The target is a putative Se/S carrier protein-like domain-containing protein from the Terrabacteria group.

Target sequence: MRAKRPTLVITFPTTTAALSWERQCMERKVPGRLIPVPVTITADCGLAWAMPLAERGRLSEMDGPYSALFEMEL

Starting antibody Fv, numbered sequentially along each chain: VH: QVQLVQSGAEVKKPGSSVKVSCKASGGSIRNLAISWVRQAPGQGLEWMGWIIPRYVVVNYAQKFQGRVIITADESSNTAYMELNSLKSEDTAVYYCAKPISSYLGRILVIEPNALDIWGQGTMVTVSS VL: DIVLTQTPLSLPVSLGDQASISCRSSQSLLYNGVENLLHWYLQKPGQSPKLLIYKASNRHSGVPDRFSGSGSGTDFTLKISRVEAEDLGVYFCSQNKYLNRATFGAGTKLELK

Structure prediction before any mutation:
Amino acid sequence: MRAKRPTLVITFPTTTAALSWERQCMERKVPGRLIPVPVTITADCGLAWAMPLAERGRLSEMDGPYSALFEMEL
Amino acid sequence: QVQLVQSGAEVKKPGSSVKVSCKASGGSIRNLAISWVRQAPGQGLEWMGWIIPRYVVVNYAQKFQGRVIITADESSNTAYMELNSLKSEDTAVYYCAKPISSYLGRILVIEPNALDIWGQGTMVTVSS
Amino acid sequence: DIVLTQTPLSLPVSLGDQASISCRSSQSLLYNGVENLLHWYLQKPGQSPKLLIYKASNRHSGVPDRFSGSGSGTDFTLKISRVEAEDLGVYFCSQNKYLNRATFGAGTKLELK
């Protein structure tokens, strides 16, 4: 079993918003990855951005709509 | 219950700046999303942005990007909204507000909810 | 941006009437498969907005049961079963399905005939 880490999870209104967010993060070298939205957050299918909680200050560097912020151990 | 008390009315000239304060009592602003909403005379409500002090994260409505600065000071339990390069169309009542969130005080989740507590509003008049 | 269209913009009533206010959203407000992130506020003259209904149908604490909200997806309704003088003012619907981008309807003024 891998050790879980404090993670900030960001959900998006559309797949396009999630992909645009990923592109911005890649360009700015913001650590993280797209994941399927965890079922504990919503029954809807969708994408979320998972990033180290310690990097939460980097949120202000990105532009675009997002729906919610969650702290999880992933 | 949290209460939000705002600074007093201001009269400003075009091109200047205004900084409105929003002091919380009855609870800490650290885990809240403090929103700023304005209302021009006889007009509807317009969301300007919000801050989550816990994360030091600020978001602005696109219309105000570049002119608004939202900050918070946890030691004084006060949020601030500064609007720069004022124009006559910025004449409005400025409100701070917080969402329903207190009993979800498990700090791992900031999720959408309605604004249940509003400040009393601050009238900002911009005139020559 | 999600646009909220309220109808009517002005609603003249007599005290004791039933009142009904509509809010239509340009996009579905369904969140997490279950909740509709549509809220209703009342602003009385000279006062801050006050929350009435959150997440389409939940009455906020202290709101009389003559207020009810209904609807799903894109179409929402606020009803007042028996209008009282303290209910007069402007009603706004609001959405925040996008946590960092909230919008309001233009408002509906409930006023005496």

All structures and binding effects described here are predicted by computation, not measured.

The first candidate changes heavy Leu108 to Phe and light Asn100 to Ser. The leucine grazes target residues 69 to 71, and the asparagine hydrogen-bonds to the backbone of target Gly64 and Tyr66. Predicted affinity is essentially unchanged, so the parent sequence stays. Heavy Phe108 pairs its backbone with target Glu71 while light Ser100 loses the asparagine's bonds, so gain and loss may cancel.

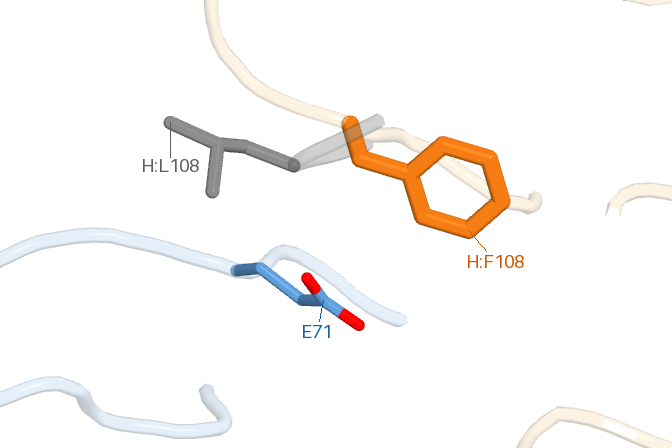
Heavy Leu108 to Phe beside target Glu71, with the old side chain gray, the new one orange and the target blue. Only one of the repeated predictions is pictured each time, with dashes for its possible hydrogen bonds; the text follows the consensus of the predictions, so the two can differ.

Next come heavy Tyr55 to Asn, Val109 to Glu and Ile110 to Trp, with light Gly33 to Tyr. The tyrosine lies against target Arg56 and hydrogen-bonds to Glu71, the valine and isoleucine meet target Phe70 and Leu69, and the glycine skims target Asp44. Predicted affinity is lower, and no reliable complex emerges. Losing the ring and putting a charge beside target Phe70 are both plausible causes.

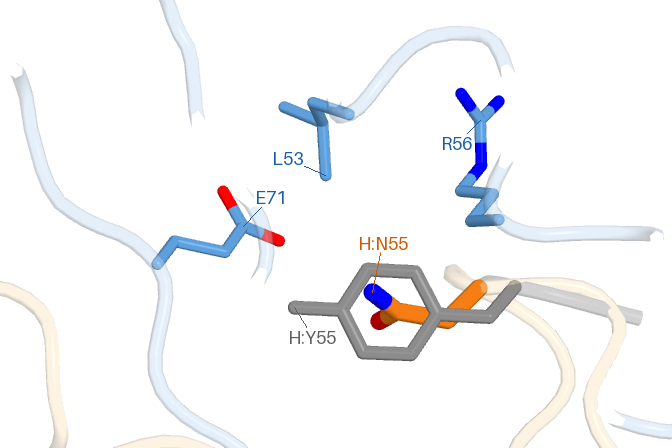
Heavy Tyr55 to Asn, overlaid on the parent pose, near target Leu53, Arg56 and Glu71.

Heavy Ile107 to Met is paired with light Tyr31 to Phe. The isoleucine only brushes target Glu71, as the tyrosine does target Asp44, Ser67 and Ala68. Predicted affinity is much higher, and this becomes the parent sequence. Heavy Met107, in CDR-H3, rests against target Phe70 and Met72 and makes a backbone hydrogen bond with Glu71, while light Phe31 settles against target Ser67. Flexible, unbranched methionine may let the loop lie closer along the target's strand, though either substitution could contribute.

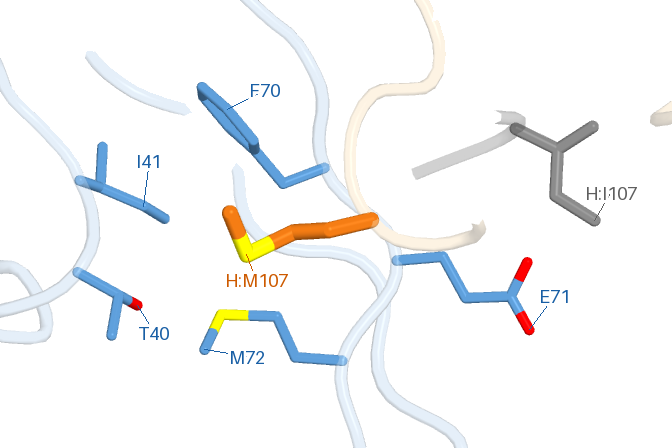
Heavy Ile107 to Met, with the old binder overlaid on the new pose, near target Phe70, Glu71 and Met72.

Light Asn32 and Arg101 both go to Gly. The asparagine hydrogen-bonds to the backbone of target Thr42 and Asp44, and the arginine forms a salt bridge with target Asp63. The result is far lower predicted affinity, with no dependable pose. Glycine cannot replace either side chain's polar contacts and may also loosen the loops.

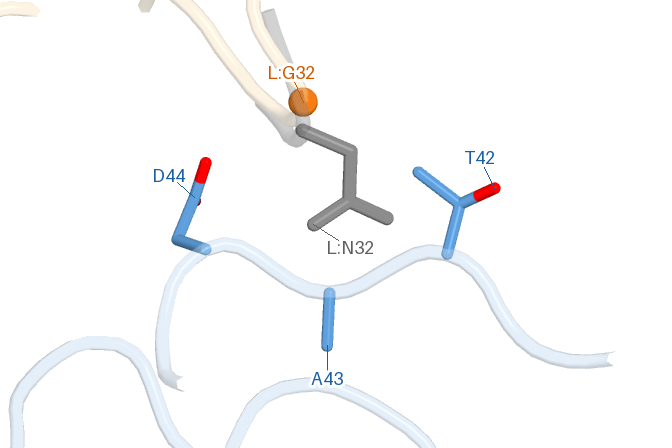
Light Asn32 to Gly, overlaid on the parent pose, beside target Thr42, Ala43 and Asp44.

Another candidate takes heavy Met107 to Ile and light Leu30 to Ile. The methionine engages target residues 70 to 72, whereas the leucine hardly reaches target Asp44. Predicted affinity drops sharply. Heavy Ile107 loses the close packing and backbone bond, while contact at light position 30 is unchanged, which points to methionine as the likelier source of the earlier gain.

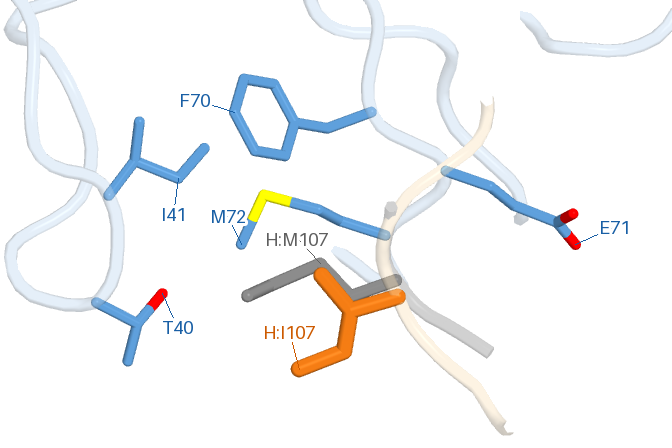
Heavy Met107 to Ile near target Phe70, Glu71 and Met72.

Heavy Val57 to Asp comes with light Asn100 to Gln and Arg101 to Pro. These residues contact target Arg56, Gly64 and Tyr66, and Asp63, respectively. Predicted affinity is much lower, and the binding mode is uncertain. Proline cannot keep the salt bridge, and aspartate may be poorly suited to a site near target Leu59.

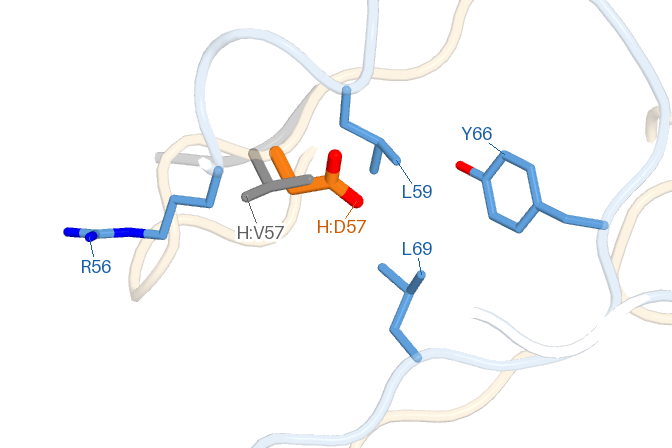
Heavy Val57 to Asp, overlaid on the parent pose, near target Arg56, Leu59, Tyr66 and Leu69.

The following candidate changes light Phe31 to Leu, Lys97 to Thr and Arg101 to Pro. The phenylalanine sits against target Ser67, the lysine skims target Asp44 and Ser67, and the arginine pairs with target Asp63. Predicted affinity falls steeply, without a trustworthy pose. Removing positive charge near the target's aspartates may be responsible, as may losing the ring.

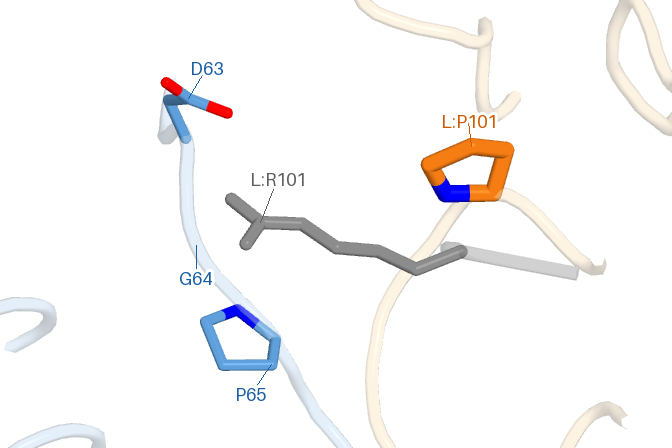
Light Arg101 to Pro, overlaid on the parent pose, beside target Asp63, Gly64 and Pro65.

Heavy Val57 to Ala is combined with light Asn100 to Pro. The valine touches target Arg56, and the asparagine bonds to the backbone of target Gly64 and Tyr66. Predicted affinity is higher, and both substitutions are kept. Heavy Ala57 meets target Leu59, and heavy Arg54 gains a salt bridge with target Glu71, although several contacts with target Tyr66 fade. The smaller alanine may let CDR-H2 reseat, and proline may stiffen CDR-L3.

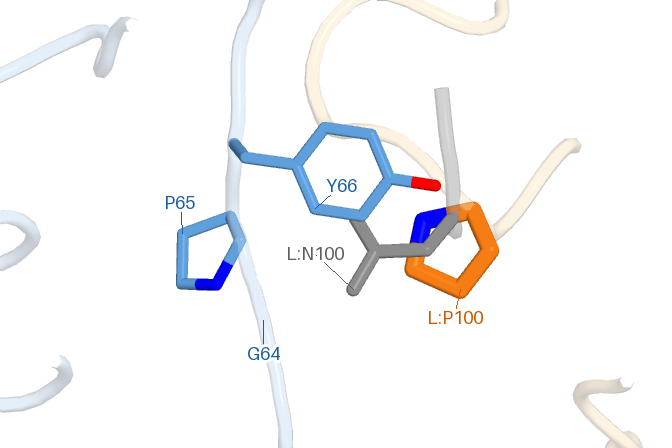
Light Asn100 to Pro beside target Gly64, Pro65 and Tyr66.

The light chain then receives Gly33 to Asp, Tyr98 to Leu, Pro100 to Ile and Arg101 to Ser. The glycine and proline graze target Asp44 and Tyr66, the tyrosine lies against target Pro13 and Pro65, and the arginine bridges to target Asp63. Predicted affinity is far lower, and the complex cannot be modelled with confidence. Possible causes include lost ring packing, the lost salt bridge and repulsion from target Asp44.

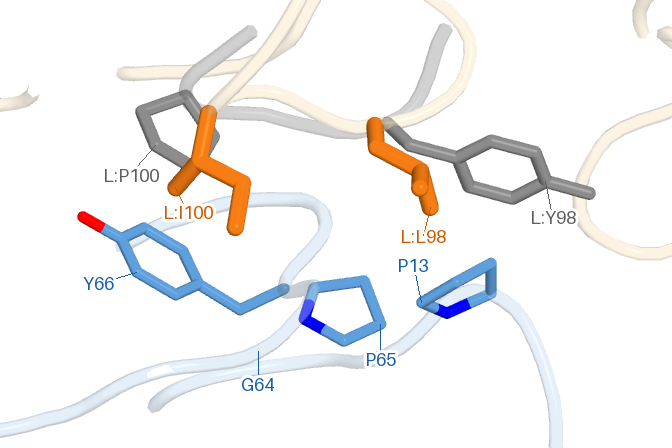
Light Tyr98 to Leu and Pro100 to Ile near target Pro13, Gly64, Pro65 and Tyr66.

Heavy Ile52 to Leu, Val58 to Ala and Ser101 to Thr accompany light Glu35 to Asp. The isoleucine brushes target Tyr66 and Leu69, the valine's backbone bonds to target Ser60, and the others make no lasting contact. Predicted affinity rises, making this the parent sequence. Heavy Ala58 loses that bond, but heavy Ala57 now meets target Ser60. The contacts do not clearly explain the gain.

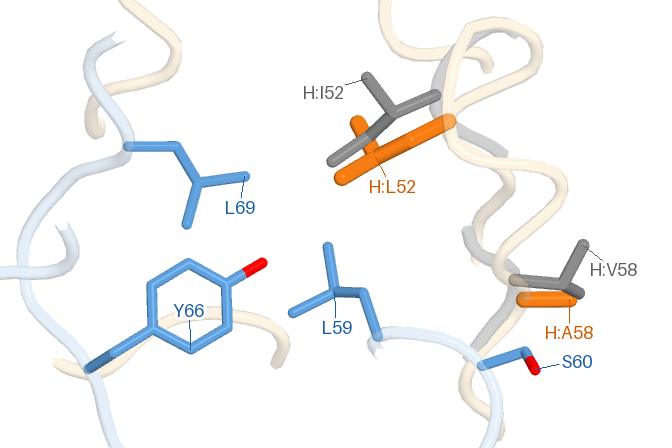
Heavy Ile52 to Leu and Val58 to Ala near target Leu59, Ser60, Tyr66 and Leu69.

Now heavy Leu52 goes to Ile, Val56 to Glu and Glu111 to Thr. All are peripheral, lying near target Leu59, Tyr66 and Leu69, near Ser60, and near Ser67 and Ala68, respectively. Predicted affinity is higher, and all are carried forward. Their own contacts remain faint, but heavy Ala58 bonds to target Ser60 and heavy Asn59 to the backbone of target Leu59, suggesting a better-seated CDR-H2.

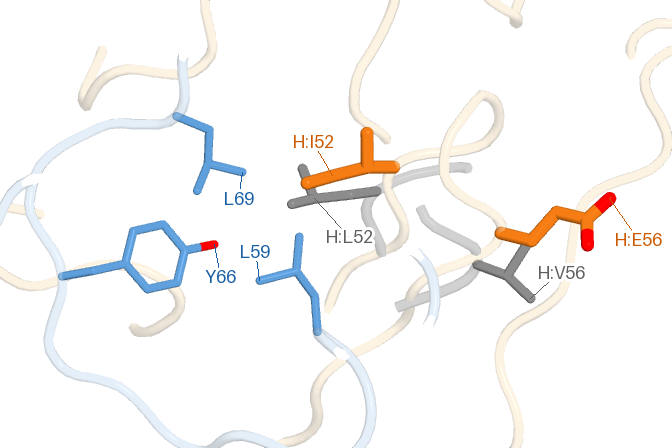
Heavy Leu52 to Ile and Val56 to Glu near target Leu59, Tyr66 and Leu69.

Heavy Ile110 to Leu and Thr111 to Tyr join light Pro100 to Gln. The isoleucine pairs its backbone with target Leu69, the threonine skims target Ser67 and Ala68, and the proline rests against target Tyr66. A large fall in predicted affinity follows. Heavy Leu110 keeps the pairing and light Gln100 bonds to the backbone of target Gly64 and Tyr66, but heavy Ala58 and Asn59 lose their bonds to target Ser60, Leu59 and Met62. The new bonds may come at the expense of CDR-H2's fit.

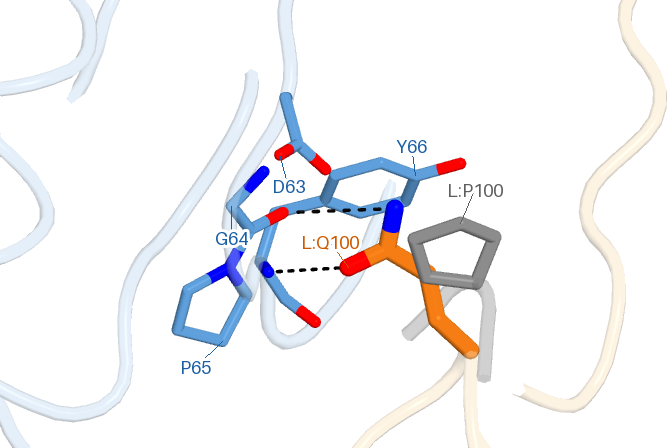
Light Pro100 to Gln beside target Asp63, Gly64, Pro65 and Tyr66.

Heavy Ala58 to Val is tried with light Leu99 to Trp. The alanine's backbone bonds to target Ser60, while the leucine both contacts target Tyr66 and pairs with its backbone. Predicted affinity is much lower, with no convincing pose. Earlier parents tolerated the valine, so bulky tryptophan is the likelier problem.

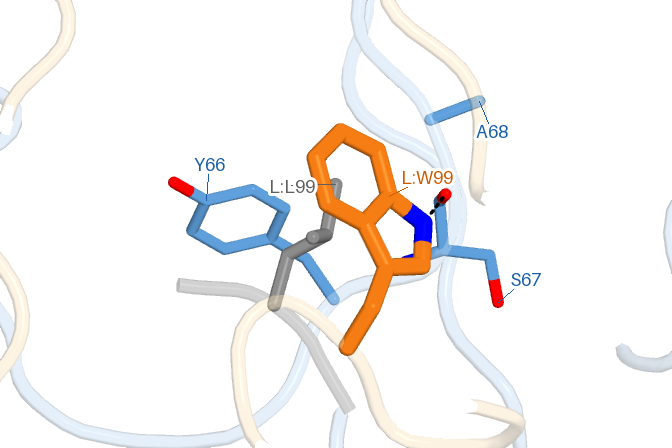
Light Leu99 to Trp beside target Tyr66, Ser67 and Ala68.

Light Gly33 and Pro100 each go to Asn. The glycine lies at the edge of target Asp44, and the proline against target Tyr66. Predicted affinity declines markedly. Light Asn100 regains its original bonds, yet CDR-H2 loses bonds to target Leu59 and Ser60. This resembles the glutamine candidate, suggesting that proline suits this arrangement, although losing the glycine may also matter.

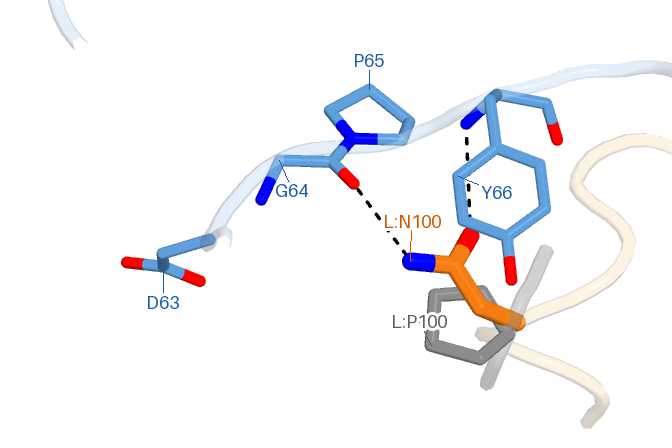
Light Pro100 to Asn beside target Asp63, Gly64, Pro65 and Tyr66.

Heavy Leu32 to Tyr, Ala33 to Val, Pro53 to Ser and Pro99 to Leu replace residues with no persistent target contact. Predicted affinity is higher, and the substitutions are retained. The new residues also stay clear of the target, but heavy Met107 gains contact with target Met72 and Glu73, while CDR-H2 gives up backbone bonds to target Arg56 and Ser60. The benefit is probably indirect, through loop shape.

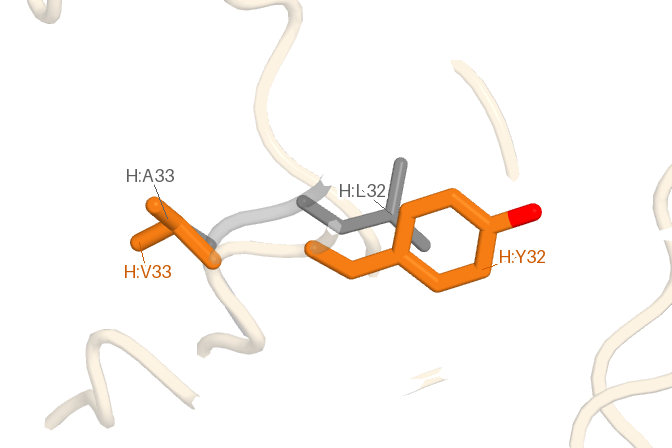
Heavy Leu32 to Tyr and Ala33 to Val, with no target residue close enough to be drawn.

This last candidate is the best overall, with a confidently modelled interface and much higher predicted affinity than the starting antibody.

Final sequence: VH: QVQLVQSGAEVKKPGSSVKVSCKASGGSIRNYVISWVRQAPGQGLEWMGWIISRYEAANYAQKFQGRVIITADESSNTAYMELNSLKSEDTAVYYCAKLITSYLGRMLVITPNALDIWGQGTMVTVSS VL: DIVLTQTPLSLPVSLGDQASISCRSSQSLLFNGVDNLLHWYLQKPGQSPKLLIYKASNRHSGVPDRFSGSGSGTDFTLKISRVEAEDLGVYFCSQNKYLPRATFGAGTKLELK

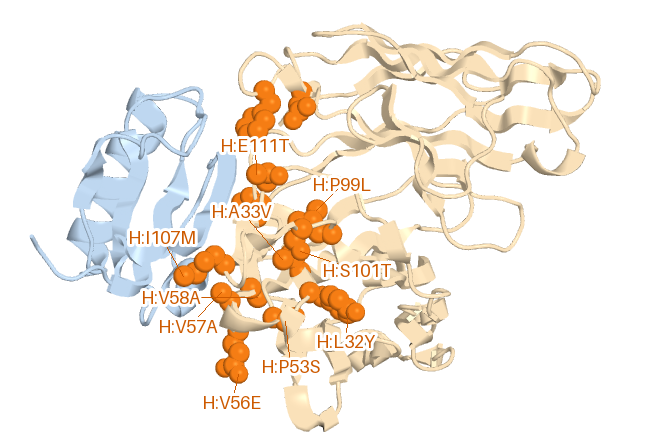
The final complex, with the target pale blue, the binder pale orange and side chains that differ from the start as orange spheres.

The predictions favor a binder that pairs its backbone with the target strand from Leu69 to Glu71 and covers it with nonpolar side chains, as heavy Met107, Leu108, Val109 and Ile110 do. Methionine appears preferable to isoleucine at heavy position 107. Beside it, heavy Tyr55 supplies a ring against target Leu8, Arg56, Leu59 and Leu69 and a hydrogen bond to Glu71, whose charge heavy Arg54 complements. Small heavy Ala57 and polar heavy Asn59 fit along the target's short helix.

In the light chain, the predictions favor aromatic residues at positions 31 and 98, asparagine at 32 for the target backbone at Thr42 and Asp44, and leucine followed by proline at 99 and 100 near target Tyr66. Light Arg101 is best kept, since every candidate replacing it fares badly, though its salt bridge is not among the final contacts. The predictions discourage charge at heavy positions 57 and 109, bulk at light positions 33 and 99, and extra hydrogen bonds that cost contacts elsewhere. These preferences remain inferences, because every candidate combines substitutions.